Nanobody design against a Methylobacteriaceae RNA polymerase alpha subunit C-terminal domain-containing protein

This site mixes acidic side chains, which are costly to take out of water, with nonpolar patches and loop backbone. A binder has to cover the nonpolar surface while leaving the polar groups either solvated or paired. The target is an RNA polymerase alpha subunit C-terminal domain-containing protein from Methylobacteriaceae, and the binder is a 123-residue nanobody. All structures and binding effects here are computed, not measured.

Target sequence: MRTLQPTLFDEVSAHLPLFDGLSEEAAERLAAGGYGRGLLTASLRARLRKAGFADMAALALASPVELMAVRKIGPVRVSAIRAHLLRELARLVPGARAGHDSSATDRRRLERLRAMPGERFGWAGETCADLAVKRCADIRAELNIPAADLDRIAAALTRALLPERPRVPSVAAAPEGDAAPEITRARERAELLREQDRQWDAAAPEADIRPGRVVR

Starting nanobody: EVQLVESGGGLVQPGRSLTLSCAASGFRVSLFTMGWYRQAPGKQRELVAAIRLAGTYYADSVKGRFTISRDNAKNSIYLQMNSLRPEDTALYYCAKSEGLAADLTDTEGYKYWGQGTQVTVSS

Backbone model:
């Protein structure tokens, strides 16, 4: 059996919310529903609640990496959470489900990356989407870069895919935080947790584990 | 309408603790990125701590001493400040992001601000 290696798109997507572009109305309706009915086991729900994910809206706005920081939450359970949220969204906000299924989400993200030239990353004549669909190992070899440089590319694409907010005149002349260390630290934690989850999956019954769960 | 009301500031001796509170109305704190900023006299406002869903951020100068937290039932956020130093003296502001669960460190995305609460650390 072939083991699939992650693409750059897989790594970027792991840091993005389960639901892109969730409206404030939909978020309010999901939040009002608590966890809904049938989300995971009671002990796993208690872990999510203790970790600060108060309701379905918090889960929908969370990234896979954020959810997998919770003990016993791996890729299988993130997929189960996502499926549950889609069912609840379809019930609570008629017509909203189609915009948030996995394929629609992937298409929107890839389309946004297609609008971004790859030249900044040494990928002349290509788009960031062309780069993102390649496996991370292949990109490192083709660009002759260390893993840390690919991590910086992944962080930059993640930032570019997060929803842009309108600029508002304010009293804040706040210093810009250096987002790269925070994203790098979060990515390092996520990599550690993914390795632990892979080790856990290798020890578990075969039916519980499938490689590449967050990828298409 | 969005309102943010800070409280809990005061004059304290170095090494002591304070807890700041920010009561929010007009939105759910759990759905947005919330931050604590501070501004010392003659300095620019700086992000001290932020909370988004389950994640937190701390400026290097306060890591290990300050803790941000959220109480969704009271629709409030808090800043627990331990081991206070004279350089922590500042006007502390509570802030709310414009969008749902915005990036912890996107300082240009904070739209709503409180009036601030003064913290003075002095012998």
């Amino acid at each position: 059996m072939r083991t699939l290696q992650p693409t750059l798109f897989d790594e970027v997507s792991a840091h993005l919310p389960l639901f892109d572009g969730l409206s404030e109305e939909a978020a309010e309706r999901l939040a009002a529903g608590g966890y809904g009915r049938g989300l995971l086991t009671a002990s796993l729900r208690a872990r999510l609640r203790k970790a600060g994910f108060a309701d379905m809206a918090a889960l929908a706005l969370a990234s896979p990496v954020e959810l997998m920081a919770v003990r016993k939450i791996g890729p299988v359970r993130v997929s189960a959470i996502r499926a549950h949220l889609l069912r609840e969204l379809a019930r609570l906000v008629p017509g909203a489900r189609a915009g948030h299924d996995s394929s629609a989400t992937d298409r929107r993200r890839l389309e946004r990356l297609r609008a971004m030239p790859g030249e900044r990353f040494g990928w002349a004549g290509e788009t960031c989407a062309d780069l993102a669909v390649k496996r991370c190992a292949d990109i490192r070899a083709e660009l002759n870069i260390p893993a840390a440089d690919l991590d910086r590319i992944a962080a930059a694409l993640t930032r570019a895919l997060l929803p842009e907010r309108p600029r508002v005149p304010s009293v804040a002349a706040a210093p810009e935080g250096d987002a790269a260390p925070e994203i790098t630290r979060a990515r390092e934690r996520a990599e550690l947790l993914r390795e632990q989850d892979r080790q856990w999956d290798a020890a578990a019954p075969e039916a519980d584990i499938r490689p590449g769960r967050v990828v298409r | 309408e969005v309102q943010l009301v800070e409280s809990g500031g005061g004059l304290v001796q170095p090494g002591r603790s304070l807890t700041l509170s920010c009561a929010a109305s007009g939105f759910r704190v759990s759905l947005f990125t919330m931050g604590w900023y501070r501004q010392a006299p003659g300095k620019q406002r700086e992000l001290v701590a932020a909370i988004r869903l389950a994640g937190t951020y701390y400026a290097d100068s306060v890591k290990g001493r300050f803790t941000i937290s959220r109480d969704n039932a009271k629709n409030s956020i808090y800043l627990q400040m331990n081991s206070l130093r004279p350089e922590d003296t500042a006007l502390y502001y509570c802030a709310k992001s414009e969008g749902l669960a915005a990036d912890l460190t996107d300082t240009e995305g904070y739209k709503y601000w409180g009036q601030g609460t003064q913290v003075t650390v002095s012998s």

Numbering is sequential along each chain rather than by an antibody scheme. Swaps are always in the binder, and each round is built on and compared with the baseline, the best design so far.

1. S97A and E98G change CDR3, where S97 has no stable target contact and E98 lies against target R165. Assessed for binding, the variant is predicted to hold the target far less strongly than the baseline. It has no reliable pose, so contacts cannot show which swap is responsible.

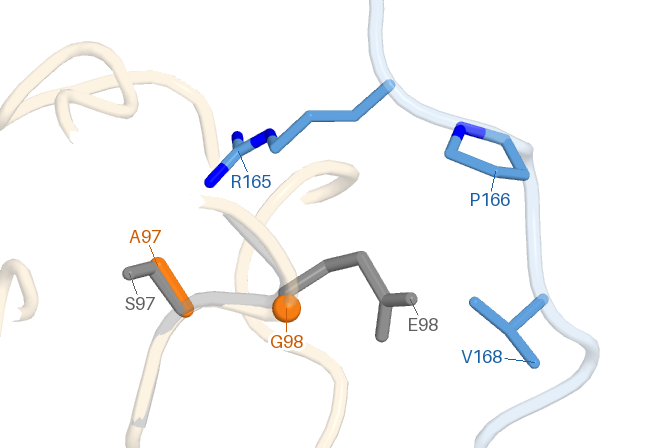
S97A and E98G near target R165, P166 and V168, with old side chains in gray, new ones in orange and target residues in blue. Here and below, any dashes link polar atoms that lie close in one sampled model; the text follows the consensus of the predictions, so the two can differ.

2. F32P in CDR1 replaces a ring resting on target E24, and E98R reverses the charge beside target R165. Computed for this pair: much weaker binding. No dependable pose emerges. Proline may distort CDR1, and arginine may be repelled by the target's R165.

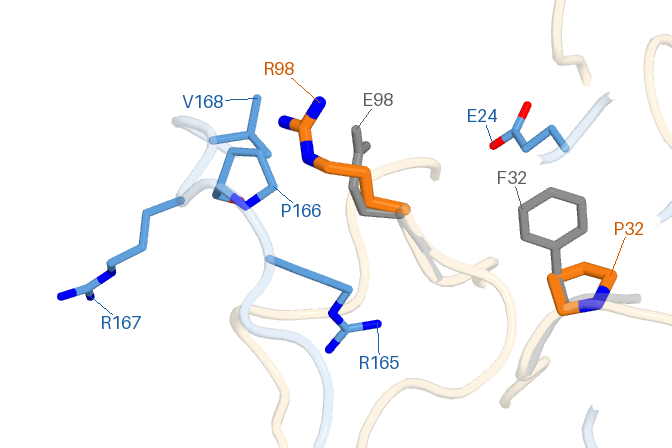
F32P and E98R near target E24, R165 and R167.

3. G99K and L100W enlarge neighboring CDR3 residues. G99 has no lasting contact, while L100 sits against target E24, A27 and L61. On evaluation, this binder is expected to bind far more weakly than the baseline. Its placement is uncertain, but tryptophan may be too large for the leucine's space, or the loop may need glycine's flexibility.

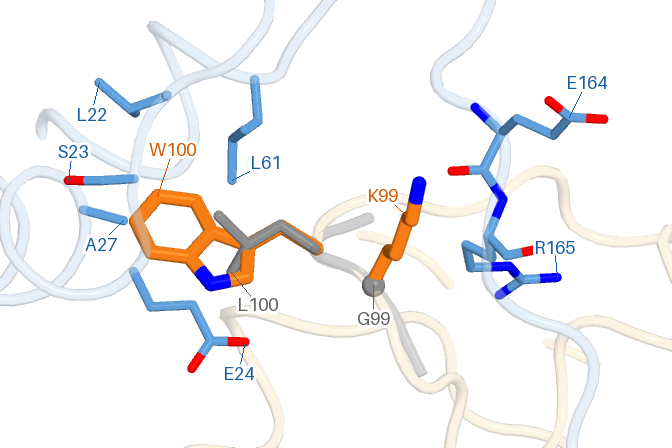
G99K and L100W near target E24, A27 and L61.

4. R28T, A101Y and G109A come together. R28 forms a salt bridge with target E28 and touches target A31, A101 meets target L61, and G109 grazes target R165. The modelled interaction gains greatly in strength, and this variant becomes the baseline. In a shifted pose, Y101 contacts target P17, F19, D20, G21, L61 and P163, and hydrogen-bonds to the target backbone at F19, G21 and L22. T28 hydrogen-bonds to target E28, while A109 stays marginal. Binder E108 gains a salt bridge to target R165, and binder R52 loses its bridge to target E66. Tyrosine plausibly helps by covering nonpolar surface while pairing with loop backbone, although no swap is tested alone.

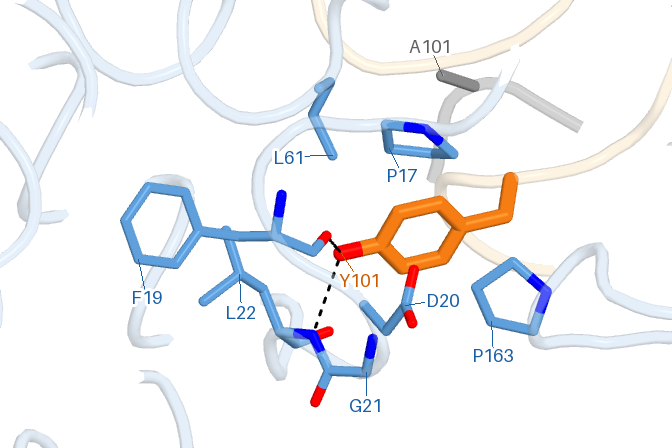
A101Y among target P17, F19, D20, G21, L22, L61 and P163.

5. G99N, Y101H and Y112W all fall in CDR3. G99 now brushes target E24, Y101 engages the target's P17–L22 loop, and Y112 has no regular partner. The variant is predicted to bind far less strongly than the baseline. It cannot be placed with confidence. Histidine is shorter than tyrosine and may fail to reach the same backbone groups.

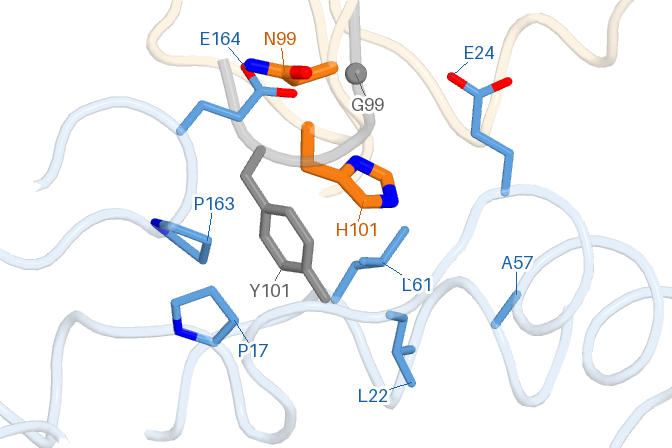
Y101H and G99N near target P17, L22, E24 and L61.

6. T28Y, Y101W and A102H add bulk. T28 hydrogen-bonds to target E28, Y101 holds the target loop, and A102 makes no consistent contact. Computed for these swaps: much weaker binding. The pose is unresolved. Tryptophan's larger ring and lack of a hydroxyl may suit the loop poorly, though the other swaps could also hurt.

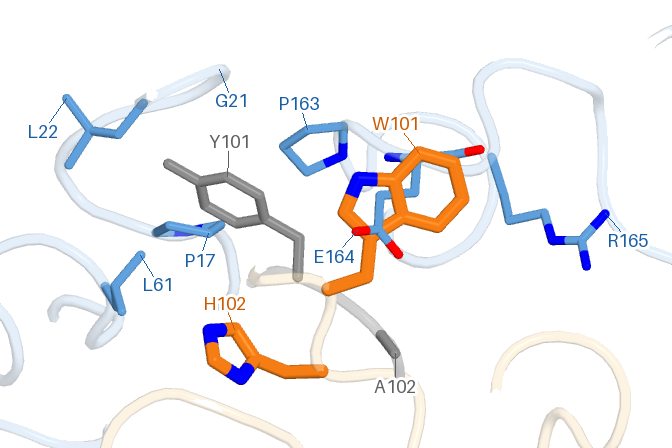
Y101W and A102H near target P17, G21, L22 and P163.

7. E98A, L100Q and Y101F are combined. E98 has no steady partner in this baseline, L100 touches target L22, E24, A27 and L61, and Y101 bonds to the target backbone. This binder is expected to bind far more weakly than the baseline. No trustworthy pose results. Phenylalanine lacks the hydrogen-bonding hydroxyl, and glutamine brings an amide to a largely nonpolar patch, so either could explain the loss.

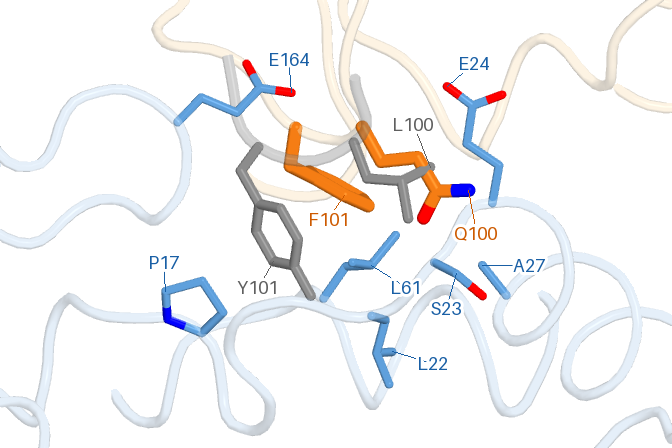
Y101F and L100Q near target P17, L22, A27 and L61.

8. L31I alters a CDR1 residue lying on target A27 and E28, and E98G removes a side chain with no stable contact. The predicted interaction gains strength over the baseline, and both swaps are carried forward. I31 keeps the same partners, and G98 skims target E24. As the pose shifts, the backbone of binder T28 gains a hydrogen bond to target E28, and binder E108 loses its bridge to target R165. Better seating of CDR1 may be the reason, but neither swap is isolated. Since E98G is tolerated here, the loss in round 1 may reflect S97A or the earlier baseline.

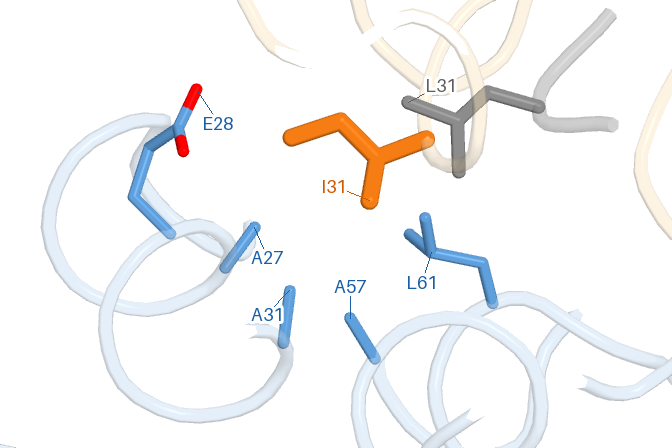
L31I near target A27, E28 and A31.

9. F32Y adds a hydroxyl to the ring beside target E24, and T107R changes a CDR3 residue without a lasting contact. The variant is predicted to bind about as strongly as the baseline, which is retained. The pose moves, and Y32 both touches and hydrogen-bonds to target E24, while R107 finds no partner. The new bond may only repay the cost of displacing water.

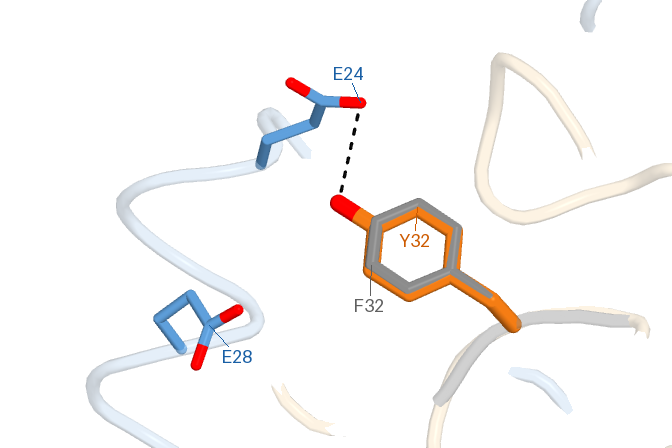
F32Y beside target E24 and E28.

10. A54L in CDR2 joins Y101W and T107L. A54 rests on target G52 and F53, Y101 spans the target loop, L61, P163 and E164, and T107 has no fixed partner. Computed for this set: much weaker binding. There is no reliable pose. Tryptophan may fit poorly, as suggested in round 6, or leucine may crowd the alanine's site.

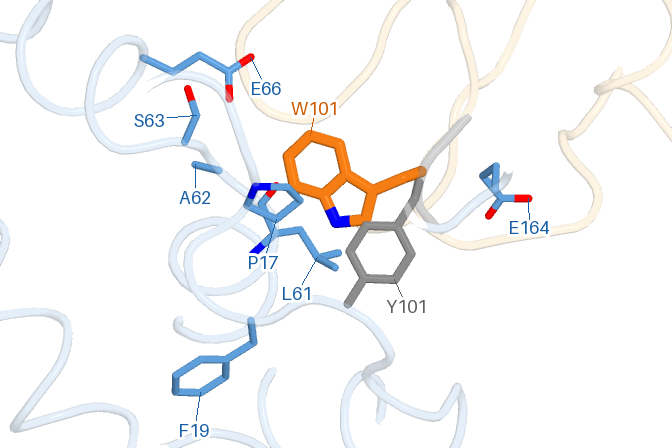
Y101W near target P17, F19, L61 and E164.

11. I31Y, L53F and K111D affect all three CDRs. I31 touches target A27 and E28, L53 covers target A58, L61 and A62, and K111 has no stable contact. On evaluation, this binder is expected to bind far more weakly than the baseline. Its position is uncertain. The rings may be too bulky for these contacts, and the added negative charge may also cost something.

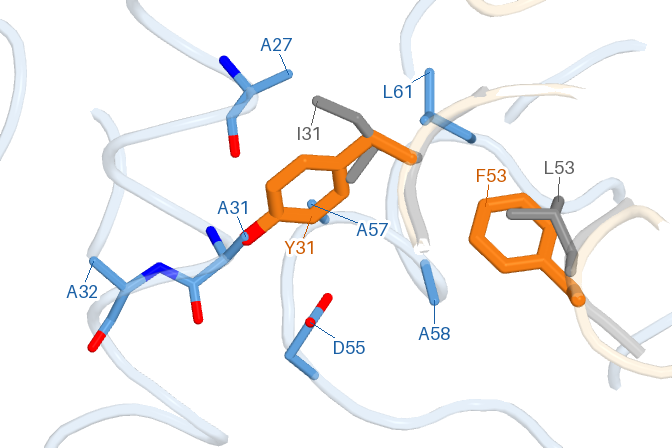
L53F and I31Y near target A27, A31, A58 and L61.

12. T28K and F32K replace the CDR1 residues that respectively hydrogen-bond to target E28 and lean on target E24. The modelled interaction loses much of its strength against the baseline. No convincing pose is found. Placing lysines near glutamates apparently does not make up for losing the threonine, the ring or both.

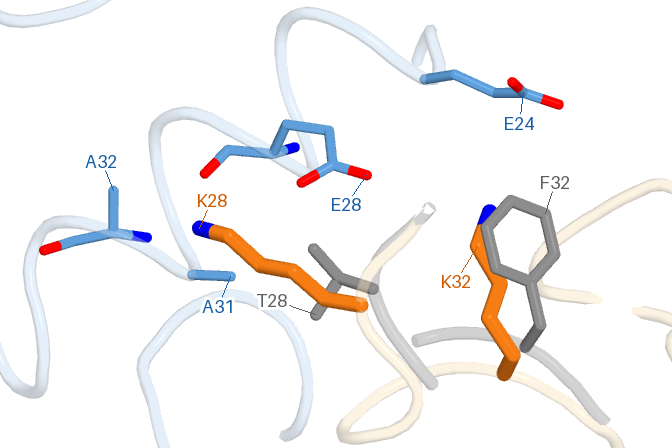
T28K and F32K near target E24, E28 and A31.

13. A102K and K111D change two CDR3 residues that have no consistent target contact. The variant is predicted to bind less strongly than the baseline. In a shifted pose, K102 hydrogen-bonds to the backbone of target E164, and D111 remains unengaged. These contacts do not explain the decline.

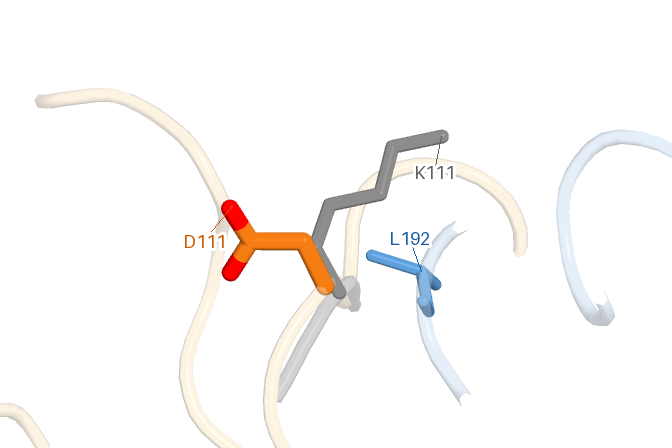
K111D shown with target L192.

14. I31V, L100Y and Y101N alter three interface residues. I31 meets target A27 and E28, L100 covers the patch around target L22 and L61, and Y101 engages the target loop. Computed for the three together: much weaker binding. The pose is undetermined. Asparagine probably cannot match tyrosine's reach, and a ring at binder position 100 may not fit.

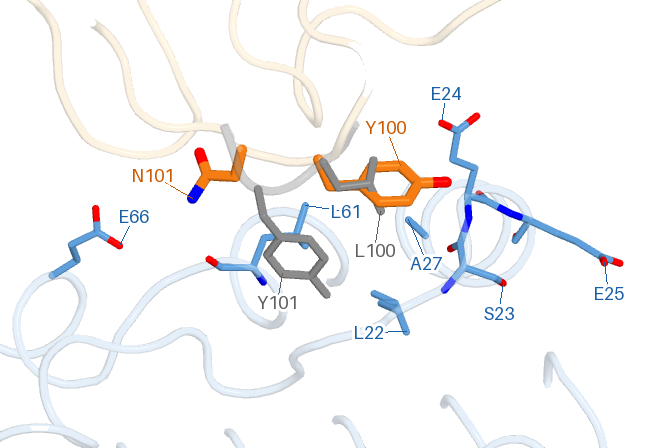
Y101N and L100Y near target L22, E24, A27 and L61.

15. F27L and S30N in CDR1 accompany Y101H. F27 and S30 only graze target E28 and D55, respectively, whereas Y101 has extensive contacts. This binder is expected to bind far more weakly than the baseline. It lacks a dependable pose. Y101H, shared with round 5, is the likeliest cause.

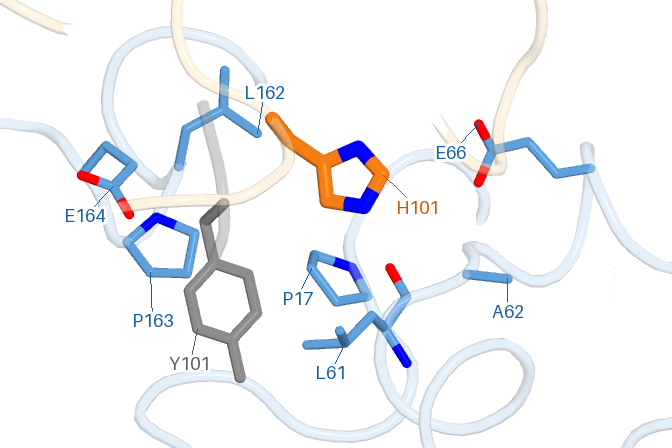
Y101H near target P17, L61, P163 and E164.

16. F32Y is paired with L104P. F32 lies on target E24, and L104 in CDR3 has no lasting contact. The predicted interaction roughly keeps the strength of the baseline, which stays in place. The pose shifts, leaving Y32 just brushing target E24 and E28, and P104 without a partner. Binder L53 gains contact with target F53, while T28 loses its backbone bond to target E28 and L100 leaves target L22. These changes may offset one another.

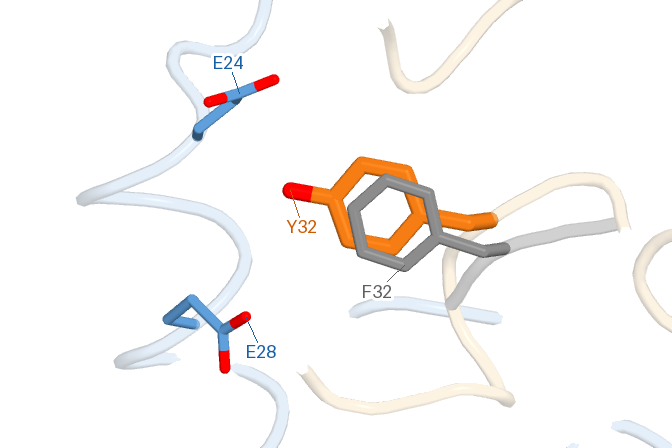
F32Y with target E24 and E28.

The best design is the one from round 8, which carries R28T, L31I, E98G, A101Y and G109A. It is predicted to bind far more strongly than the start, with a confidently modelled interface.

Final nanobody: EVQLVESGGGLVQPGRSLTLSCAASGFTVSIFTMGWYRQAPGKQRELVAAIRLAGTYYADSVKGRFTISRDNAKNSIYLQMNSLRPEDTALYYCAKSGGLYADLTDTEAYKYWGQGTQVTVSS

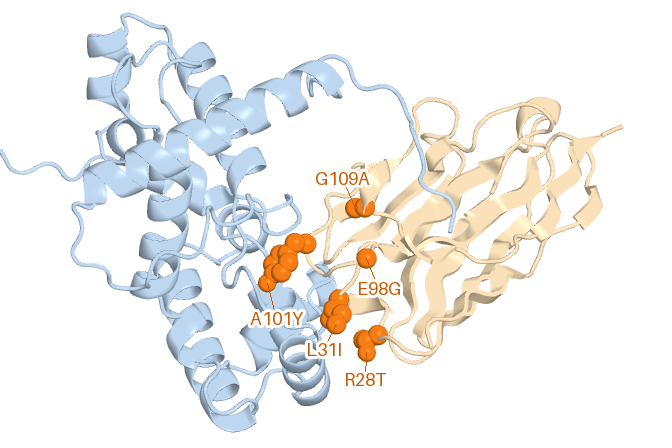
The whole final complex, with the target in pale blue, the binder in pale orange and side chains that differ from the start as orange spheres.

The predictions favor tyrosine at binder position 101, where it can cover target P17, L61 and P163 while hydrogen-bonding to the target backbone at F19, G21 and L22. Next to it they favor leucine at 100, against target L22, E24, A27 and L61. In CDR1, the preferred set is a short polar T28 bonding to target E28, an aliphatic residue at 31, and phenylalanine or tyrosine at 32 beside target E24. In CDR2, compact nonpolar L53 and A54 supply packing, and R52, which is never varied, bonds to the backbone of target L61.

The predictions disfavor histidine, tryptophan, phenylalanine or asparagine at binder position 101, and rings or glutamine at 100. They also argue against extra bulk at 31, 53 and 54, proline at 32, lysines at 28 and 32, and aspartate at 111. Every round combines swaps, so these preferences are inferences. Overall, close fit and backbone hydrogen bonds appear to count for more at this acidic site than added positive charge.